Interface mutations in a minibinder against a TrmH family RNA methyltransferase

The starting design was a 65-residue minibinder that laid its first two helices against a TrmH family (group 3) RNA methyltransferase from Spirochaeta thermophila. All structures and binding effects described here are model predictions and should not be read as experimental findings.

Target sequence: MRSVYITGKRAVETYLVDPGVKERVVCLYVTDPHHHRHFLSLAREAGIRSEVCSAQELSRYVGTHRGFALEVLRTFKEATLEDLCGQAQENALLVALDHLQDPHNVGAILRSADQFGALGVIIPERRAVKDAASISKSSSGADAFVPVVVETNLRRALLHVKKAGFWVYGADMEGQPVHEVDLSGRVCLVLGAEGKGLSRLLREEVDLLVAVPAHGHVDSFNVSVAAGILMYEVRRQQGWF

Starting binder sequence: MTEEQFERFVRRQAAFLRRLKASGEDPERVKEYARLYLRAIRKRQEYFGFTVAPELIRAFEELLR

Co-folded model of the target and the binder:
């Protein structure tokens, strides 16, 4: 597999600290060992190789940087739906992403999924491969802890979670107010593309459409903000806090 | 999820759509949601063997005319 270069400080720290992800780390690069001695210390403690290189050399590999980068084989803690569904308790949360276009929104959603203890996040294969570095940076490394299910066919994935007893709720601005919906039990939230919403095929697979009520002057909430609010409401009803 | 939880879910959705219709929402939008939810209900019944009282199904069908 291709290496991915991570340039976000918090993402790098996350990868260097967690022993479960260090097997995916190839090398830490720094341009100034004194300025970045905290990264070097973390890498040494984790048994991760490090190298000193010039800023010009690093720029050739990663473009824009702050004098450091972490080379990893993969950014996600990959999982299968079978494994995650087998771990599901009476109350559970899964999130599925219907081809979100902006990797910053994907990263923010992963960050929220980590905070709310989601079993995992289902991401389309093309997005997961193409935007891995951007997703990792914007999630502050949460992609290392939140299990990610990479799927080529989201419709088939939703059928799988239904078989495992999950109720599937699609986020849609025309949906039922989320606070009026029974969100107990095993819940899978499906988030649609920015501006366009859920694809027609996925709209046909969800059990219910839900929305965060919007009363403002702009069209809708940002998808990552809506996702955070929706996940909060699920966990509030499940008594997870 | 139990069949009891599923039936409660279905009943709440029928009630929601009736309130939405009564509030003056575009009738075609109400019908669109009714079609979606009825399709989802029937998929669950077929696939998992869930059952729903016939009056609840008729509630959705009445919204479709």
């Amino acid at each position: 597999m291709r290496s991915v270069y991570i340039t976000g400080k918090r993402a790098v720290e996350t990868y260097l600290v967690d022993p479960g992800v260090k097997e995916r780390v190839v090398c830490l690069y720094v341009t100034d060992p004194h300025h970045h001695r905290h990264f070097l210390s973390l890498a040494r403690e984790a048994g991760i190789r490090s190298e000193v290189c010039s800023a010009q050399e690093l720029s050739r590999y990663v473009g824009t940087h702050r004098g450091f980068a972490l080379e990893v084989l993969r950014t996600f803690k990959e999982a299968t739906l079978e494994d995650l569904c087998g771990q599901a308790q009476e109350n559970a949360l899964l999130v599925a992403l219907d081809h979100l276009q902006d990797p910053h929104n994907v990263g923010a959603i992963l960050r929220s999924a980590d905070q709310f203890g989601a079993l995992g996040v289902i991401i389309p294969e093309r997005r997961a491969v193409k935007d891995a570095a951007s997703i990792s940076k914007s999630s502050s490394g949460a992609d290392a802890f939140v299990p990610v299910v990479v799927e080529t066919n989201l419709r088939r994935a939703l059928l799988h979670v239904k078989k495992a007893g999950f109720w599937v709720y699609g986020a849609d601005m025309e949906g039922q107010p989320v606070h009026e919906v029974d969100l107990s039990g095993r819940v899978c939230l499906v988030l649609g593309a920015e501006g366009k919403g859920l694809s027609r095929l996925l709209r046909e697979e969800v059990d219910l459409l839900v929305a965060v009520p919007a009363h403002g002057h702009v069209d809708s909430f940002n998808v990552s903000v809506a996702a955070g609010i929706l996940m909060y409401e699920v966990r509030r009803q499940q008594g997870w806090f | 999820m139990t069949e009891e939880q599923f039936e409660r879910f279905v009943r709440r959705q029928a009630a929601f759509l009736r309130r939405l219709k009564a509030s003056g929402e575009d009738p075609e939008r109400v019908k669109e949601y009714a079609r979606l939810y009825l399709r989802a209900i029937r998929k669950r019944q077929e696939y998992f063997g869930f059952t729903v009282a016939p009056e609840l199904i008729r509630a959705f069908e009445e919204l479709l005319r």

Binder M1, F6 and R44 met target W167, with R44 also forming a salt bridge to D207. On helix 1, R8 and R12 paired with target D182. On helix 2, Y47 and F48 rested against the target helix bearing L159, K162 and K163. Each design was compared with the parent sequence, meaning the best found up to that point. All mutations were in the binder.

Looking at F48Y, on helix 2, the predicted binding verdict was unfavorable. F48 had lain against target K162 and K163, but the variant could not be placed reliably. The added hydroxyl may have been poorly accommodated beside the hydrocarbon stems of these lysines. The mutation was dropped.

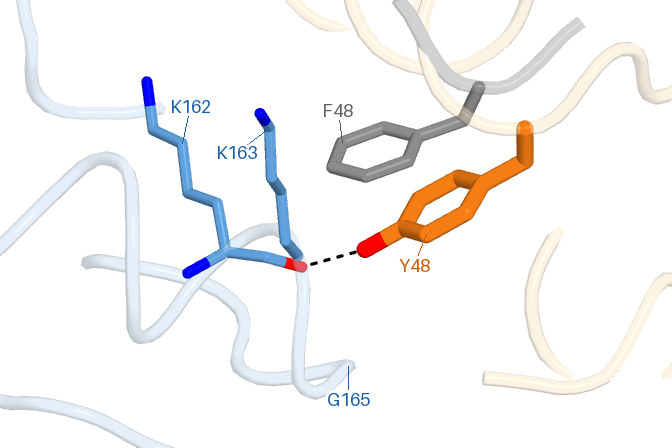
F48Y near target K162, K163 and G165, with the old side chain in gray, the new one in orange and target residues in blue. Each close-up shows one of several predicted models, with close polar atoms joined by dashes; a bond that most other predictions lack is treated as absent in the text.

Our calculations indicated that R12E/E32D disfavored complex formation. R12 on helix 1 had paired with target D182, and E32 on helix 2 with target R203. No dependable binding geometry emerged. Charge reversal beside D182 was a plausible cause, although the shorter aspartate might also have fallen short of R203. Neither mutation was kept.

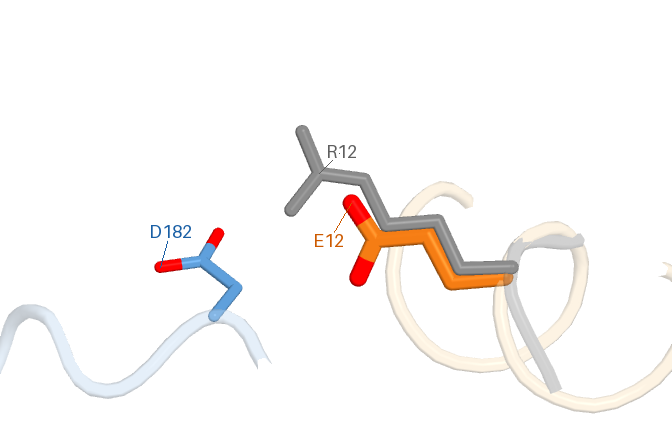
R12E and target D182, with the variant overlaid on the parent's pose.

R29K, on helix 2, was modeled next and appeared to enhance binding greatly. The arginine had leaned against target E174, whereas the lysine formed a salt bridge with E180 in the same acidic region. Since the charge was unchanged, the gain probably reflected a better-placed ion pair, and it came despite binder R44 now lying near the positive K162. This design became the parent sequence.

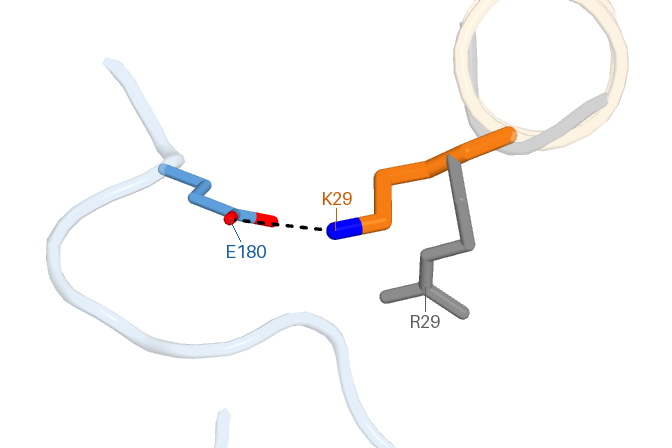
R29K and target E180, with the old binder overlaid on the variant's pose.

Carrying V30I/Y37H/Y47E, all on helix 2, the modeled complex appeared more stable than that of the parent sequence. Position 30 made no lasting target contact before or after. H37 stayed against target L208 but lacked the tyrosine's hydrogen bond to Q176. E47 exchanged nonpolar contact with L159 and K163 for a salt bridge to K162, though it lay near the acidic E205. Elsewhere, binder L20 reached E180 and A40 reached L208. The contributions could not be separated, and all three mutations were carried forward.

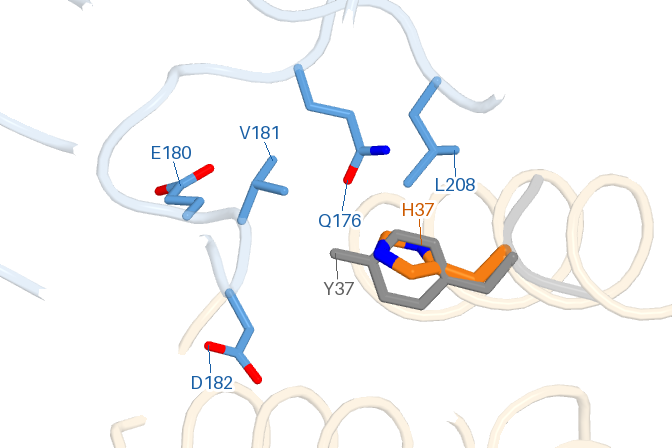
Y37H with target Q176, E180, V181, D182 and L208.

For L20G/H37F/R44N, the predicted verdict was strongly unfavorable. L20 on helix 1 had touched target E180, and H37 had touched L208. R44 had lain along K162 and W167 while bonding to the F166 backbone and to D207. The variant had no trustworthy placement. A short, neutral asparagine was unlikely to replace that network, but glycine may also have weakened helix 1, and the effect of F37 was unknown. The set was discarded.

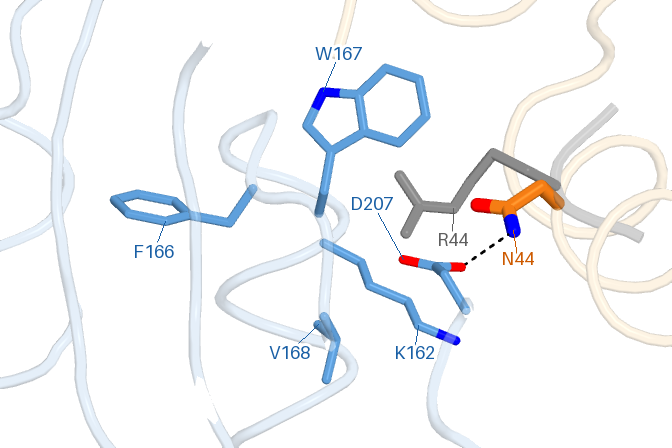
R44N with target K162, F166, W167, V168 and D207.

Our calculations indicated that M1L/F16H/E25H was roughly neutral toward complex formation. At the N-terminus, L1 kept the backbone hydrogen bond to target K163 but lost W167. On helix 1, H16 gave up some of the phenylalanine's contact with the E180–D182 loop and bonded to the E180 backbone. In the binder's connecting loop, H25 replaced a likely repulsion from E180 with a hydrogen bond. Polar gains may have offset nonpolar losses, which included binder L36 leaving Q176. The parent sequence was retained.

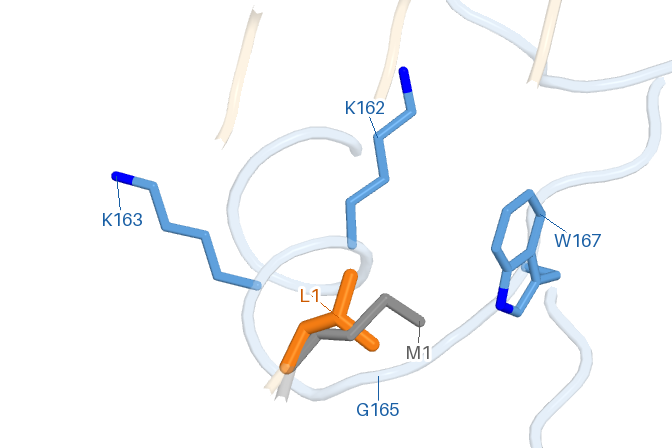
M1L with target K162, K163, G165 and W167.

When Q5E/Y33R/K43R was modeled, it appeared to impair binding severely. Q5 on helix 1 had only grazed target G165 and R186, and E5 lost even that. On helix 2, R33 stayed against Q176 but replaced the tyrosine's ring contact and hydrogen bond to E180 with a salt bridge. R43 lacked the lysine's hydrogen bond to the E204 backbone and sat near the positive K162. The new ion pair evidently did not compensate for the other changes, and none was kept.

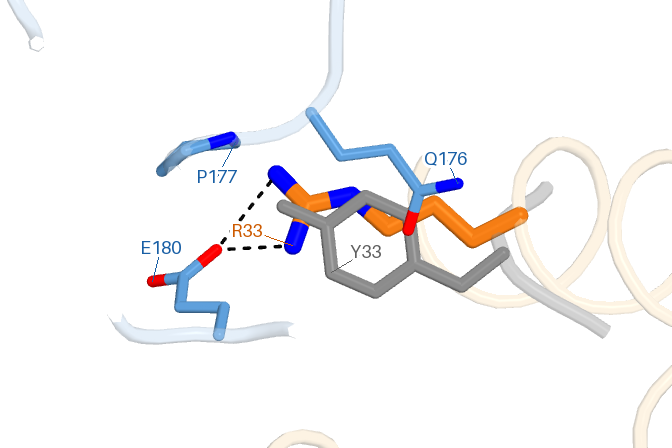
Y33R with target Q176, P177 and E180.

With Q5K/R44H/E47I, the computed complex appeared far less stable than that of the parent sequence. K5 gained contact with target W167 and hydrogen bonds to Y169 and the S184 backbone. H44 still touched W167, but had only a hydrogen bond to D207 and none to F166. I47 met K163 in place of the K162 salt bridge. The binder shifted, breaking its hydrogen bonds from M1 to K163 and from R12 to S184. Loss of the charged anchors on helix 2 was a possible explanation, and the set was rejected.

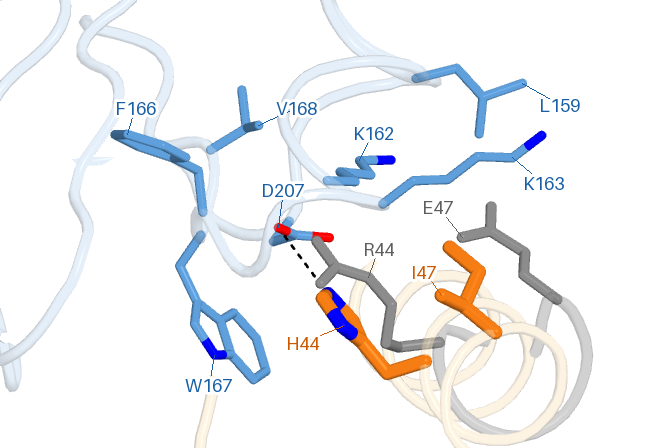
R44H/E47I with target L159, K162, K163, F166, W167, V168 and D207.

Looking at F6L/Q13N, both on helix 1, the predicted verdict was favorable. L6 lay against target W167 as the phenylalanine had. The shorter N13 only brushed D182, on which the glutamine had rested, and binder A40 lost contact with L208. These contacts did not explain the improvement. Both mutations entered the parent sequence, in whose model E47 no longer paired with K162.

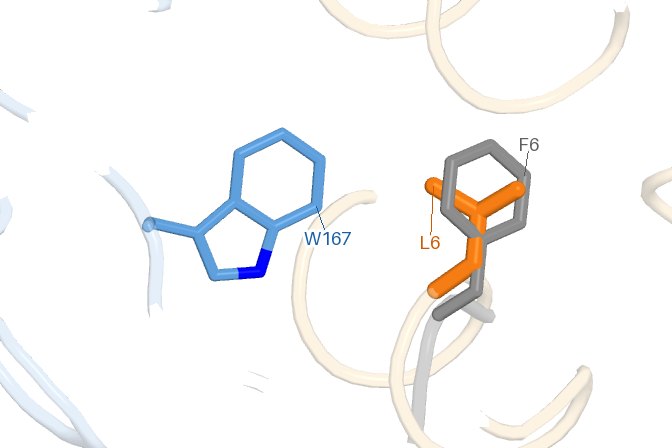
F6L beside target W167.

Our calculations indicated that L6F/K29E/E47F strongly disfavored complex formation. The restored F6 still met target W167. F47 lay against L159 and K163 and removed a negative charge from beside E205. E29, however, lost the salt bridge to E180 and found no other steady partner. Given the earlier result for R29K, this charge reversal was the likeliest cause, although it was not tested alone. The parent sequence stood.

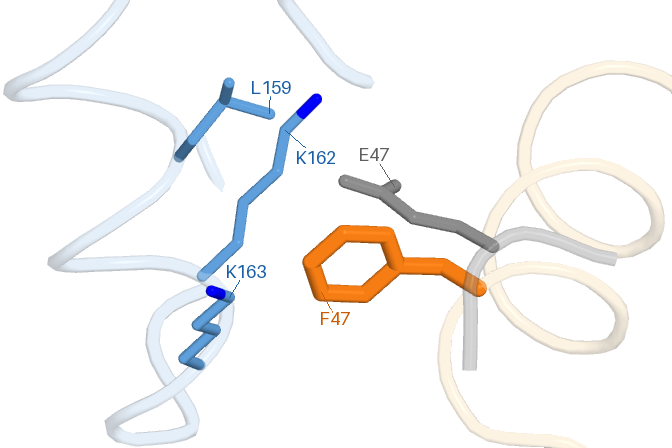
E47F with target L159, K162 and K163.

Modeled together, F16H/Y33R appeared to impair binding. H16 bonded to the backbone of target E180 but lost V181 and D182. R33 again traded the tyrosine's contacts with E180 for a salt bridge, and binder L36 left Q176. F16H had earlier been part of a neutral design and Y33R of a much poorer one, which cast more suspicion on the arginine without isolating it. Neither was adopted.

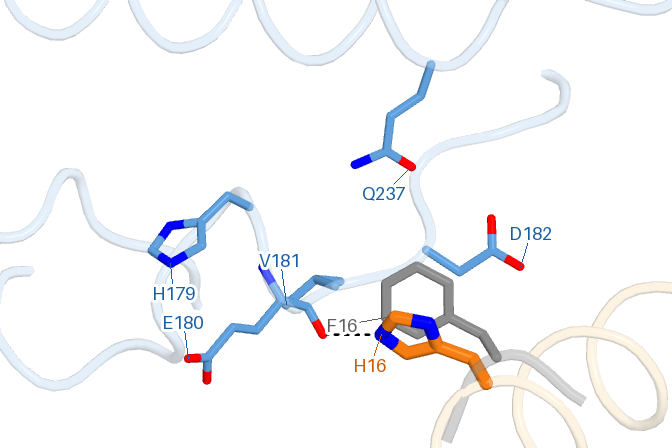
F16H with target H179, E180, V181 and D182.

Carrying F16L alone, the modeled complex appeared less stable than that of the parent sequence. Leucine still reached target E180, V181 and D182, but contacts on helix 2 suffered. K29 lost its salt bridge, Y33 no longer rested on E180, and L36 lost Q176. The larger, flat phenyl ring may have helped seat these neighbors against the target, and F16 was retained.

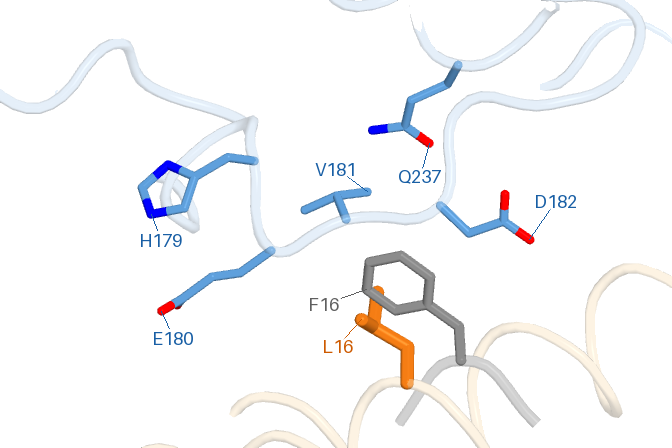
F16L with target H179, E180, V181 and D182.

For E47R, the predicted verdict was neutral. The glutamate had sat near the like-charged target E205, whereas arginine formed a salt bridge with it and touched L159. Arginine also brought positive charge close to K162. With target residues of both signs flanking this position, either charge probably met a mixture of attraction and repulsion. E47 was kept.

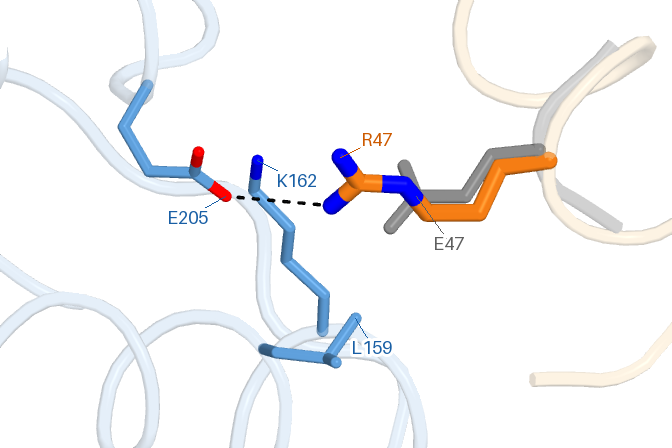
E47R with target L159, K162 and E205.

Our calculations indicated that F16G strongly disfavored complex formation. Where the ring had covered target E180, V181 and D182, glycine made only glancing contact with Q176 and E180. The binder moved, gaining contacts through F9, N13 and L17 but losing the K29 salt bridge and the M1 backbone bond to K163. The larger penalty than for leucine was consistent with a need for bulk here, though glycine may also have destabilized the helix. It was not kept.

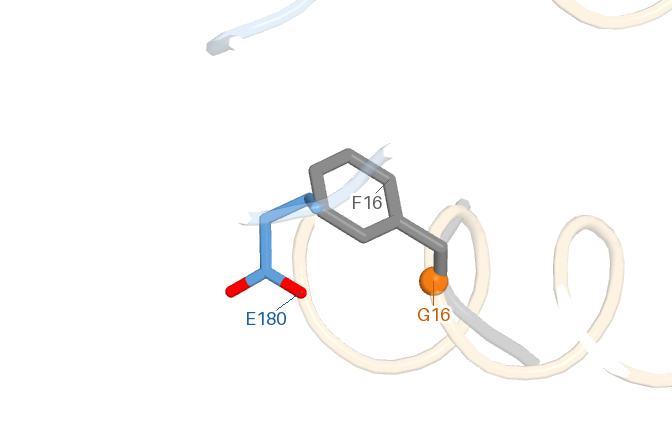
F16G and target E180, with the old binder overlaid on the variant's pose.

In the model, L20F/Y33M appeared to impair binding severely. F20 touched target E180, as leucine had. M33 also touched E180, but lost the tyrosine's hydrogen bond to it and the contact with Q176. As with arginine, a flexible chain seemed a poor substitute for the phenolic ring, although crowding by F20 could not be excluded. Both mutations were dropped.

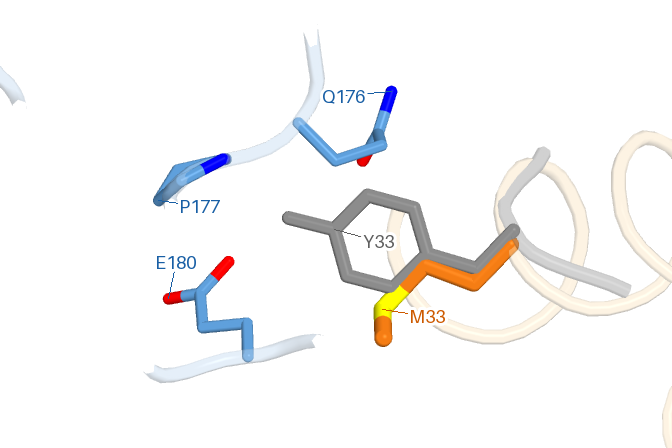
Y33M with target Q176, P177 and E180.

With M1Y/R12G/L20K, the computed complex appeared far less stable than that of the parent sequence. Y1 kept the backbone bond to target K163 and leaned on that residue, but lost W167. G12 gave up the salt bridge to D182 and the hydrogen bond to S184, and K20 failed to hold contact with E180 despite its complementary charge. These losses apparently outweighed a regained salt bridge between binder E47 and K162, and the set was rejected.

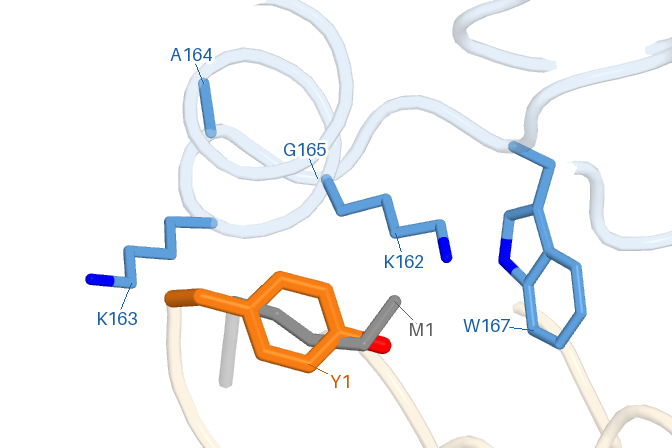
M1Y with target K162, K163, A164, G165 and W167.

The best design overall was therefore F6L/Q13N/R29K/V30I/Y37H/Y47E. It had a confidently modeled interface and was predicted to bind far better than the starting design.

Final binder sequence: MTEEQLERFVRRNAAFLRRLKASGEDPEKIKEYARLHLRAIRKRQEEFGFTVAPELIRAFEELLR

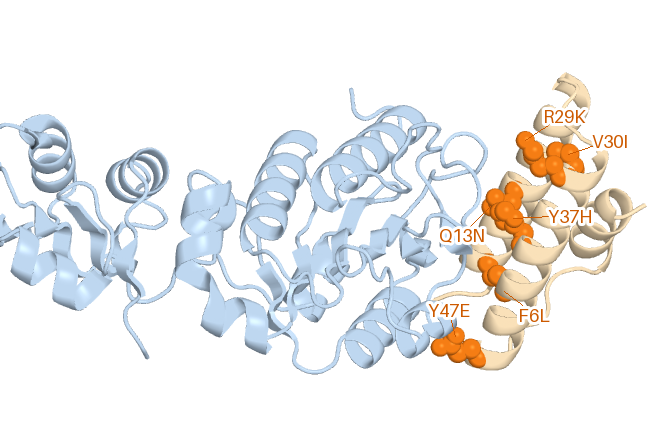
The final complex, with the target in pale blue, the binder in pale orange and side chains differing from the start as orange spheres.

Taken together, the predictions favored a binder that met the target's acidic E180–D182 loop with well-placed positive charges and aromatic rings. Single mutations supported lysine over arginine at position 29, opposite E180, and phenylalanine over leucine or glycine at position 16. They also supported phenylalanine over tyrosine at position 48, against target K162 and K163. Combined mutations suggested, less directly, keeping R12 for D182, L20 and Y33 for E180, and R44 for D207 and the F166 backbone. Target W167 was covered by the nonpolar M1, L6 and F9, while position 47 accepted either charge.

The predictions argued against acidic residues at 12 or 29, small side chains at 16, shorter replacements for R44 and loss of the tyrosine at 33. Adding a salt bridge did not by itself ensure better predicted binding, particularly where it displaced a ring contact or came with a nearby repulsion.